Interviewer: The target is a WXG100 family type VII secretion target from Tersicoccus.

Target sequence: MAGESVGGERTAAAVLVDDLAARVRAEAAALTEHRADLGRCACAAWQSRAAQGYRDSLLSLMSGLTGVDADVQSLHQHLGRLAEDLRHGGAGDLLDAEGRVADAVLRGWATPGTTP

Starting minibinder: MSEEEEIAEKVQDFVEANREKLKALMEKLKNNPEDFTLRDAAEILEILREMPQAVGEIIKRLEA

Co-folded model of the target and the binder:
Amino acid sequence: MAGESVGGERTAAAVLVDDLAARVRAEAAALTEHRADLGRCACAAWQSRAAQGYRDSLLSLMSGLTGVDADVQSLHQHLGRLAEDLRHGGAGDLLDAEGRVADAVLRGWATPGTTP
Amino acid sequence: MSEEEEIAEKVQDFVEANREKLKALMEKLKNNPEDFTLRDAAEILEILREMPQAVGEIIKRLEA
């Protein structure tokens, strides 16, 4: 329990990083739902001669959203690694960088819709 | 091209532009975390909120 006392500031920052990660996942969930909805619309458009003109555009948009989903997954994983490194001291060559990130996060500026 | 095609293309372009911005912010977080700011975090969240909203407008038009 007391093992994080030297990094108490870092542990508090890790909680705020986890909050950002959770908010990123929540926003990404809406995108995932819309991608699924586009798939249903594209299927319906397949059945309509009048709608076939936009089907290719919908498929291209779905492909772009798949790329965004991958990028968001990468971001979420990186935030998780950052929070872990903040909690457990990270590598020594990253210590100063993590300290500055922790300092910025603790000022209440990392998640604009939650703290200030 | 049809009105629906034009709208879908514009949203696709909007999604691609925002994806590039998101990638740049992600690279900043990975490579220069000490320079990552509250405004950068807010911009990421704004991008992630705006893309679903734009896509949702297309879906509304298709379901109307």
């Amino acid at each position: 329990m007391a093992g994080e006392s030297v990094g108490g500031e870092r542990t508090a920052a890790a909680v705020l990083v986890d909050d950002l990660a959770a908010r990123v996942r929540a926003e990404a969930a809406a995108l995932t739902e819309h991608r699924a909805d586009l798939g249903r619309c594209a299927c319906a458009a397949w059945q309509s001669r009048a709608a076939q003109g936009y089907r290719d555009s919908l498929l291209s948009l779905m492909s772009g959203l798949t790329g965004v989903d991958a990028d968001v997954q990468s971001l979420h994983q990186h935030l998780g690694r950052l929070a872990e490194d903040l909690r457990h001291g990270g590598a020594g060559d990253l210590l100063d960088a993590e300290g500055r990130v922790a300092d910025a996060v603790l000022r209440g500026w990392a998640t604009p819709g939650t703290t200030p | 091209m049809s009105e629906e095609e034009e709208i879908a293309e514009k949203v696709q372009d909007f999604v691609e532009a925002n994806r590039e911005k998101l990638k740049a912010l992600m690279e900043k977080l990975k490579n220069n975390p000490e320079d990552f700011t509250l405004r950068d975090a807010a911009e990421i969240l704004e991008i992630l909120r705006e893309m679903p909203q734009a896509v949702g407008e297309i879906i509304k038009r298709l379901e109307a």

Designer: Every structure and outcome here is a computed prediction about the interface, not a measurement.

Interviewer: What happens with binder mutations glutamine 12 to arginine and leucine 22 to alanine?

Designer: Gln12 rests on the target's Ser60, while Leu22 grazes its Asp71, Val72 and Leu75. The model rates this variant far less likely to bind and cannot place it reliably. Arginine may crowd the interface, or losing leucine may loosen the binder's core.

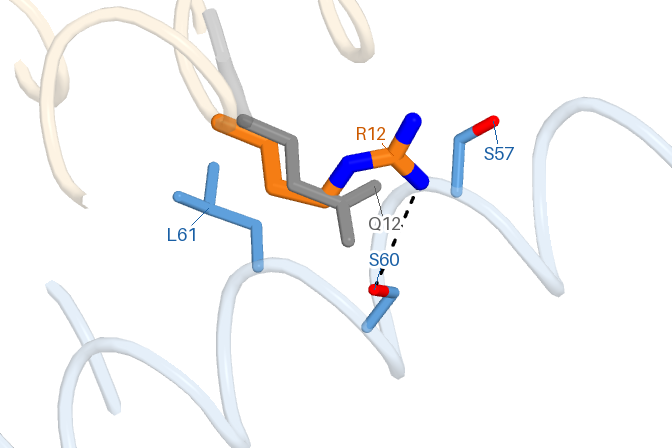
Glutamine 12 to arginine near target Ser57, Ser60 and Leu61, with the old side chain gray, the new orange and target residues blue. Only one of the repeated predictions is pictured each time, with dashes for its possible hydrogen bonds; the discussion ignores those that don't recur across predictions.

Interviewer: And alanine 41 to methionine, in the binder's second helix?

Designer: Ala41 touches target Leu20. Predicted binding is essentially unchanged. Methionine meets the same leucine, so its length seems to add little, and binder Leu29 loses target Leu79.

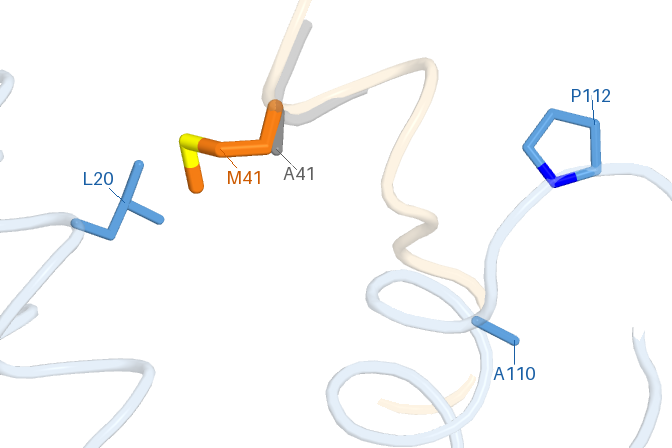
Alanine 41 to methionine beside target Leu20, Ala110 and Pro112.

Interviewer: What about glutamate 4 to lysine, in the first helix?

Designer: Glu4 lies against the target's Tyr54. By the model, binding is about as likely as before. Lysine keeps that contact, suggesting that charge matters little here.

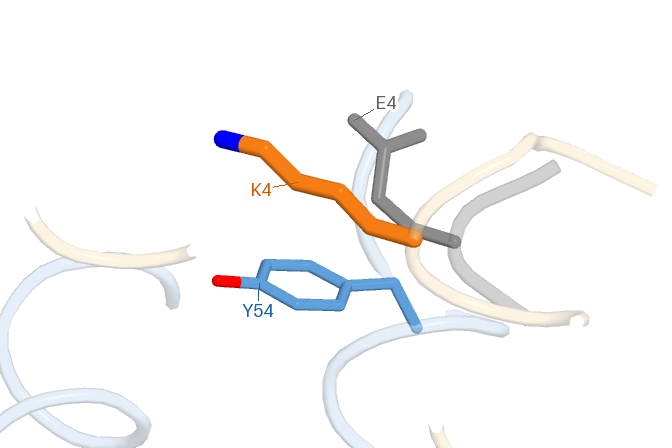
Glutamate 4 to lysine beside target Tyr54.

Interviewer: How about lysine 23 to arginine with proline 33 to glycine?

Designer: Lys23 meets target Asp71, and Pro33, in the loop between the helices, meets target Val101. The variant is less likely to bind, by the model. Neither replacement holds a steady contact, although binder Leu38 gains target Ala104. Glycine may also slacken the loop, but either mutation could be responsible.

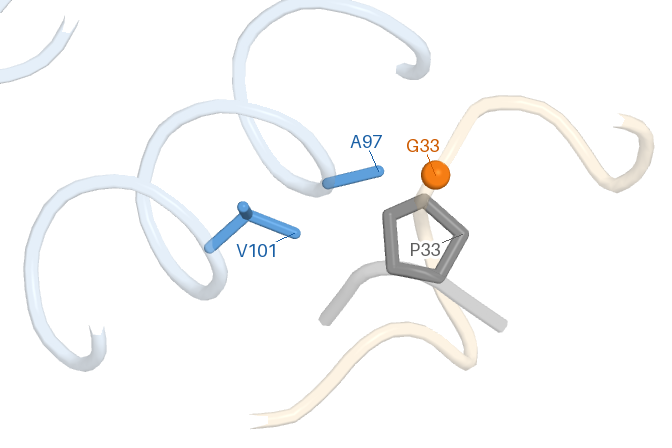
Proline 33 to glycine near target Ala97 and Val101.

Interviewer: What does arginine 19 to lysine do?

Designer: Arg19 lies on the target's Gly67 and Val68, hydrogen-bonds to the Gly67 backbone and forms a salt bridge with Asp71. The predicted chance of binding falls. Lysine keeps the packing but loses both polar bonds, and binder Lys30 leaves target His78. Arginine's longer reach and forked tip probably let it serve two partners at once.

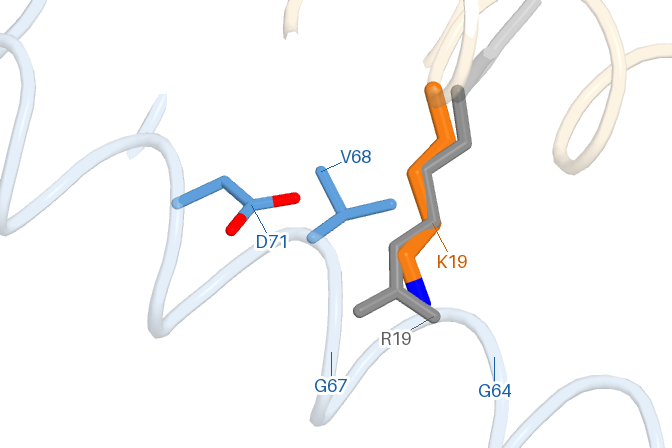
Arginine 19 to lysine among target Gly64, Gly67, Val68 and Asp71.

Interviewer: And glycine 56 to phenylalanine with leucine 62 to arginine?

Designer: Gly56 just brushes target His34, while Leu62 nestles against target Cys41, Tyr54 and Leu58. Binding becomes much less likely in the model, with no dependable arrangement of the chains. A charge probably suits that hydrophobic patch poorly, though the new ring could also be obstructive.

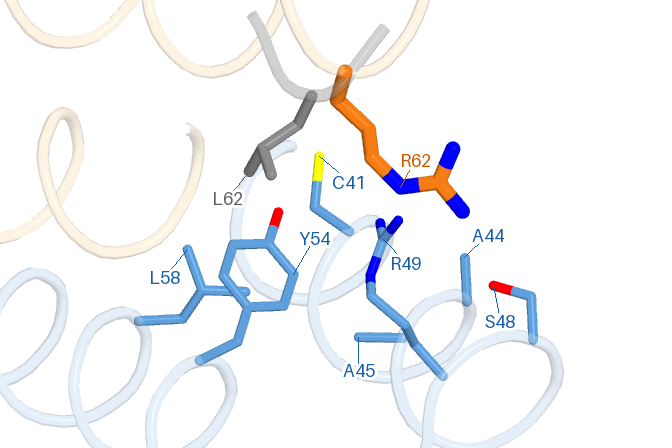
Leucine 62 to arginine near target Cys41, Tyr54 and Leu58.

Interviewer: What comes of leucine 29 to phenylalanine and leucine 45 to proline?

Designer: Leu29 contacts the target's His78 and Leu79, and Leu45 covers its Leu20, Arg23 and Val24. The model finds this pair less likely to bind. Phe29 shifts to target Leu82 and Val101, and Pro45 loses Val24. Proline tends to disrupt helices, so it is a plausible but unproven culprit.

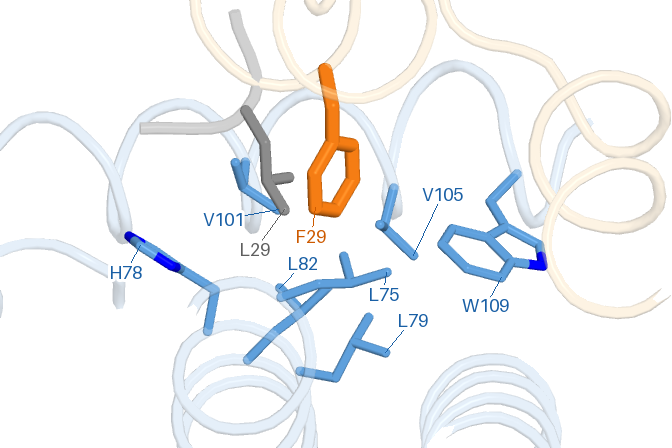
Leucine 29 to phenylalanine near target His78, Leu79, Leu82 and Val101.

Interviewer: Take valine 15 to arginine with leucine 48 to asparagine.

Designer: Val15 sits on target Leu61 and Leu65, and Leu48 on target Val24 and Glu27. Modelled prospects of binding drop sharply, and no convincing complex emerges. Both mutations put polar groups against hydrocarbon, probably giving up water without finding enough partners in return.

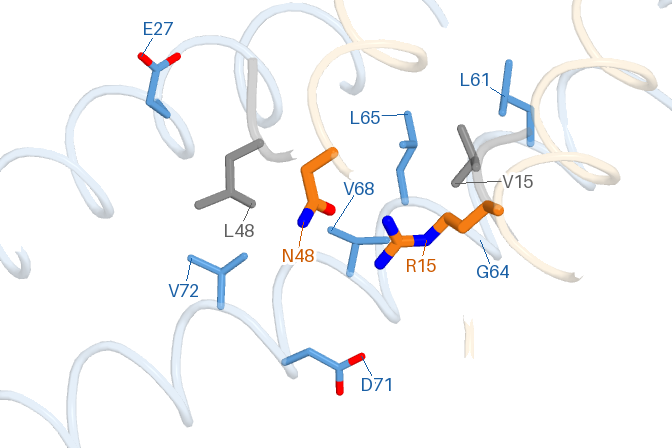
Valine 15 to arginine and leucine 48 to asparagine, overlaid on the parent's pose near target Glu27, Leu61, Leu65 and Val68.

Interviewer: What about lysine 30 to arginine and leucine 45 to phenylalanine?

Designer: Lys30 leans on target His78, and Leu45 on the target's Leu20, Arg23 and Val24. This variant is far less likely to bind, by the model, and its placement is uncertain. A rigid ring may not fit leucine's space, though Arg30 could contribute.

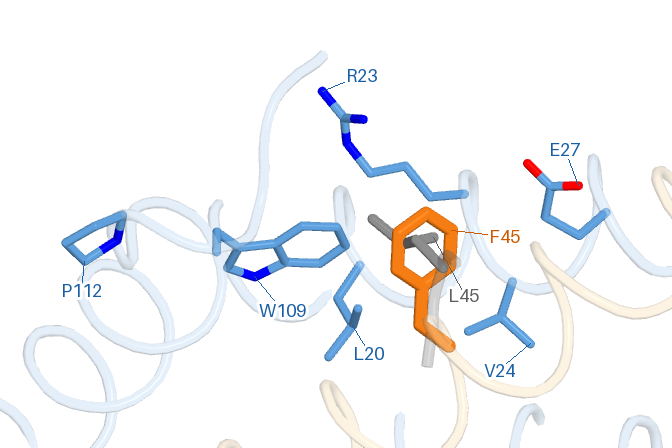
Leucine 45 to phenylalanine near target Leu20, Arg23, Val24 and Glu27.

Interviewer: And leucine 45 to glutamine alone?

Designer: The leucine has those same three partners. With glutamine, the model considers binding less likely. Target Leu20 and Arg23 stay in contact, but Val24 is lost, as with proline. Across all three replacements, I infer a preference for a hydrophobic, helix-friendly side chain of leucine's size.

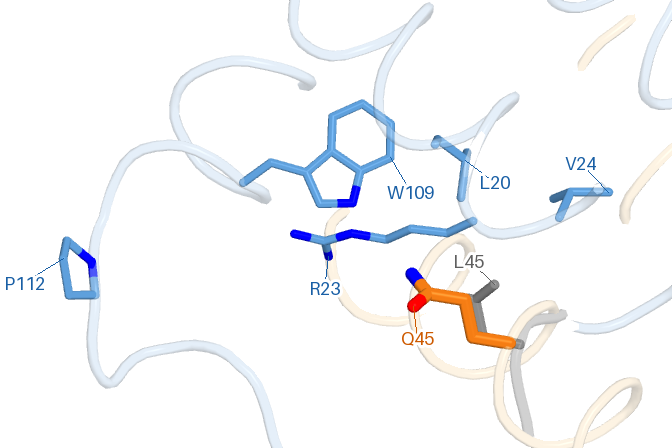
Leucine 45 to glutamine beside target Leu20, Arg23 and Val24.

Interviewer: How do glutamate 4 to leucine and leucine 22 to glutamine fare?

Designer: Glu4 touches target Tyr54, and Leu22 skims target Asp71, Val72 and Leu75. The predicted likelihood of binding plunges, leaving no trustworthy pose. Position 4 tolerates lysine, whereas both variants lacking Leu22 fare badly. That leucine may support the binder's fold, although neither variant isolates it.

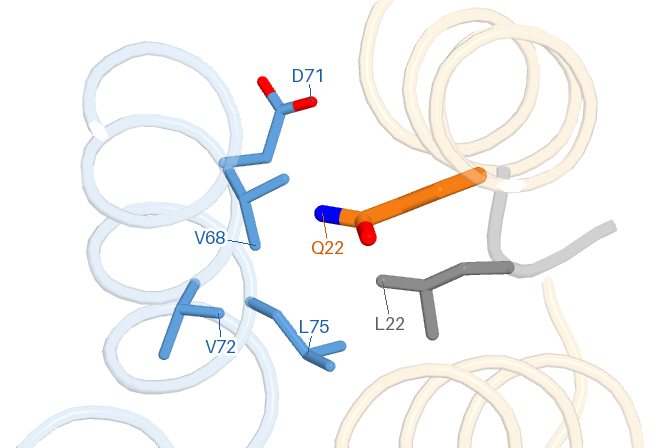
Leucine 22 to glutamine near target Val68, Asp71, Val72 and Leu75.

Interviewer: What about methionine 26 to leucine with leucine 38 to lysine?

Designer: Met26 spans the target's Asp71, Ser74 and Leu75, while binder Leu38 touches its Trp109. The variant is more likely to bind, by the model, and replaces the starting design as the parent sequence. Leu26 keeps Ser74 and Leu75, Lys38 reaches both Gly108 and Trp109, and binder Glu63 gains target Cys41. Lysine may lay its carbon chain along the target loop with its charge in water, but either mutation could explain the gain.

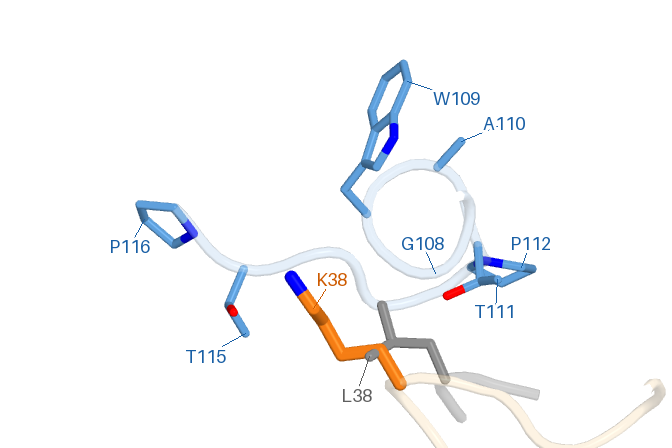
Leucine 38 to lysine by the target loop containing Gly108 and Trp109.

Interviewer: And glutamate 5 to glutamine with alanine 8 to valine?

Designer: Glu5 rests on target Tyr54, and Ala8 hardly reaches target Ser57. The modelled chance of binding rises, so both mutations join the parent sequence. Gln5 only grazes the target's Gly53, Tyr54 and Ser57, while Val8 packs against its Ser57, Leu58 and Leu61. Binder Leu29 also gains target Trp109. Valine may fill a hydrophobic gap, though removing glutamate's charge could matter too.

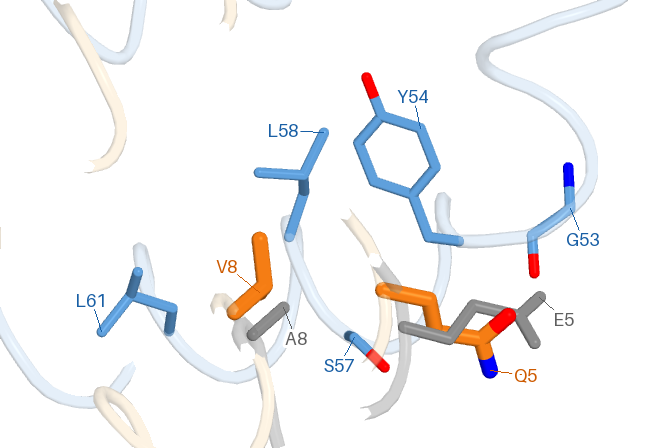
Alanine 8 to valine and glutamate 5 to glutamine along target Gly53, Tyr54, Ser57, Leu58 and Leu61.

Interviewer: What does alanine 41 to methionine do in this parent sequence?

Designer: Ala41 still touches target Leu20. This time the model makes binding far less likely. Methionine keeps Leu20, but binder Leu45 loses it and binder Leu48 loses target Glu27, despite gains farther along the helix. The contacts don't fully explain the drop. Perhaps the intervening mutations leave less room, so tolerance in one sequence need not transfer to another.

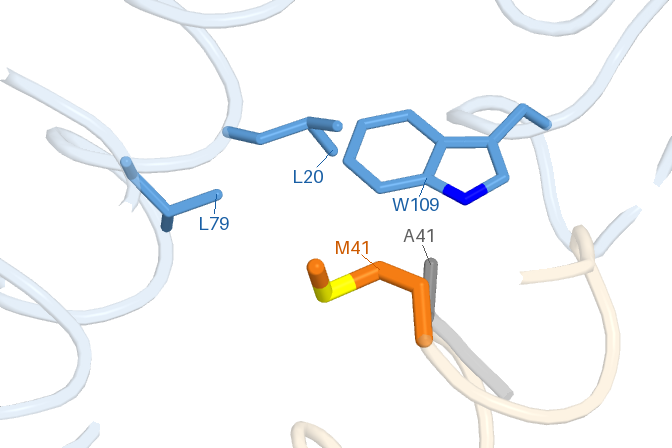
Alanine 41 to methionine among target Leu20, Leu79 and Trp109.

Interviewer: How about leucine 29 to alanine with isoleucine 44 to valine?

Designer: Leu29 contacts the target's His78, Leu79 and Trp109, and Ile44 its Leu75. The pair is much less likely to bind, according to the model. Ala29 has only a backbone hydrogen bond to His78, and Val44 merely brushes target Val24 and Leu75. Shortening both probably leaves this hydrophobic region underfilled.

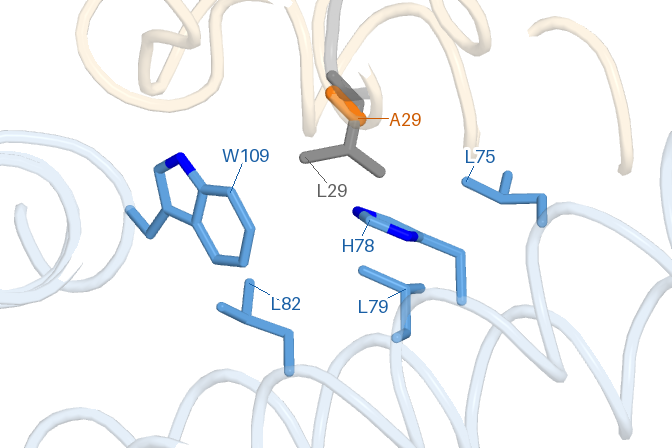
Leucine 29 to alanine near target His78, Leu79 and Trp109.

Interviewer: And valine 15 to isoleucine?

Designer: Val15 lies on target Leu61 and Leu65. The model sees no real difference in the chance of binding, so valine stays. Isoleucine keeps Leu65 but loses Leu61, suggesting that similar chemistry is tolerated and extra bulk buys nothing.

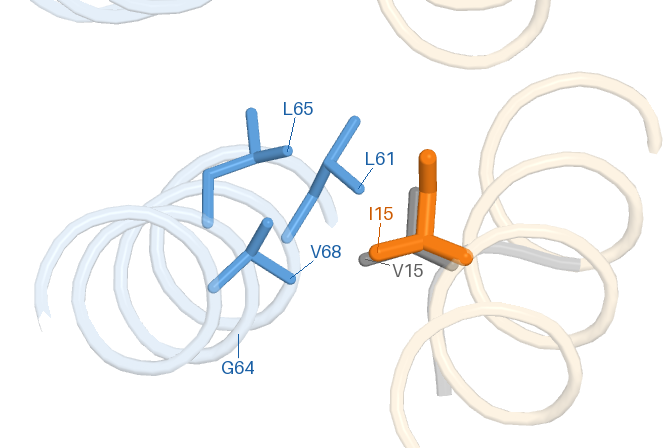
Valine 15 to isoleucine near target Leu61 and Leu65.

Interviewer: What happens with valine 8 to alanine and leucine 29 to valine?

Designer: Val8 meets the target's Ser57, Leu58 and Leu61, and Leu29 its His78, Leu79 and Trp109. Predicted binding holds about level, and the parent sequence stands. Ala8 only skims Ser57, while Val29 keeps His78 and Leu79 and trades Trp109 for Leu75. Either Val8 is dispensable, or Val29 and new contacts elsewhere compensate.

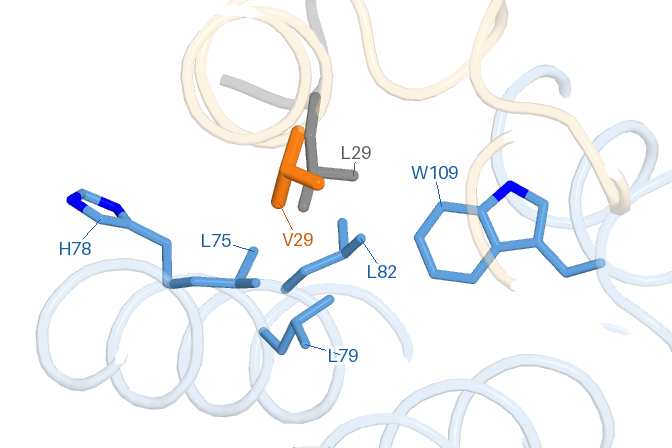
Leucine 29 to valine near target Leu75, His78, Leu79 and Trp109.

Interviewer: What about proline 52 to valine?

Designer: Pro52, within the second helix, sits on target Ala30 and Leu31. By the model, this variant is more likely to bind, and it becomes the parent sequence. Valine keeps both contacts and adds a backbone hydrogen bond to target His34, which proline also makes in some earlier structures. Binder Leu48 gains target Val72, though Leu29 loses target Trp109. Restoring the backbone NH that proline lacks may let the helix settle better.

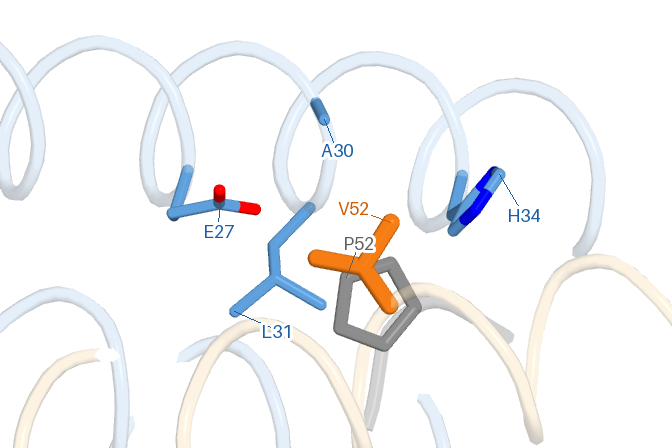
Proline 52 to valine beside target Ala30, Leu31 and His34.

Interviewer: Which design comes out best overall?

Designer: That one, carrying Gln5, Val8, Leu26, Lys38 and Val52. It has a confidently predicted interface and is far more likely to bind than the starting design, by the model.

Final sequence: MSEEQEIVEKVQDFVEANREKLKALLEKLKNNPEDFTKRDAAEILEILREMVQAVGEIIKRLEA

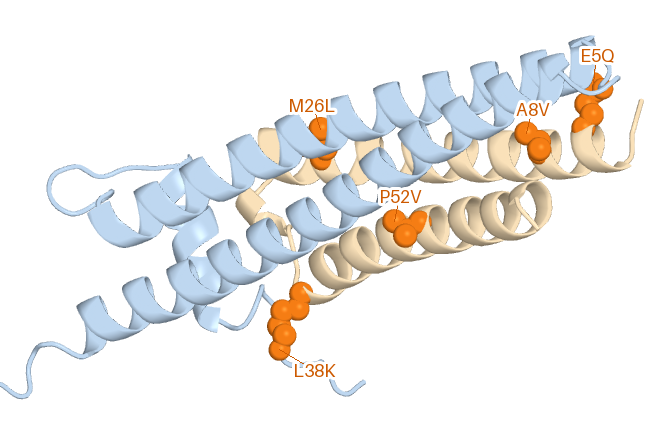
The final complex, with the target pale blue, the binder pale orange and side chains that differ from the start as orange spheres.

Interviewer: So what does this target want from a binder?

Designer: The predictions favor two helices presenting medium-sized hydrophobic side chains. On the first, that means valine or isoleucine at 15 against target Leu65, and leucine or perhaps valine at 29 against target His78 and Leu79. On the second, it means Leu45 and Leu48 around target Val24, Ile44 on target Leu75, Val52 on target Ala30 and Leu31, and Leu62 by target Tyr54.

The clearest polar preference is Arg19, bridging the target's Gly67 backbone and Asp71. Leu26 with Lys38, and Gln5 with Val8, are favored as pairs, while position 4 accepts either charge.

The predictions discourage bulk at 41, proline at 52, and replacing Leu45. With less certainty, since these mutations come paired, they also discourage polar groups at 15, 48 or 62, shrinking 29 and 44 together, and giving up Leu22, however little of the target it touches.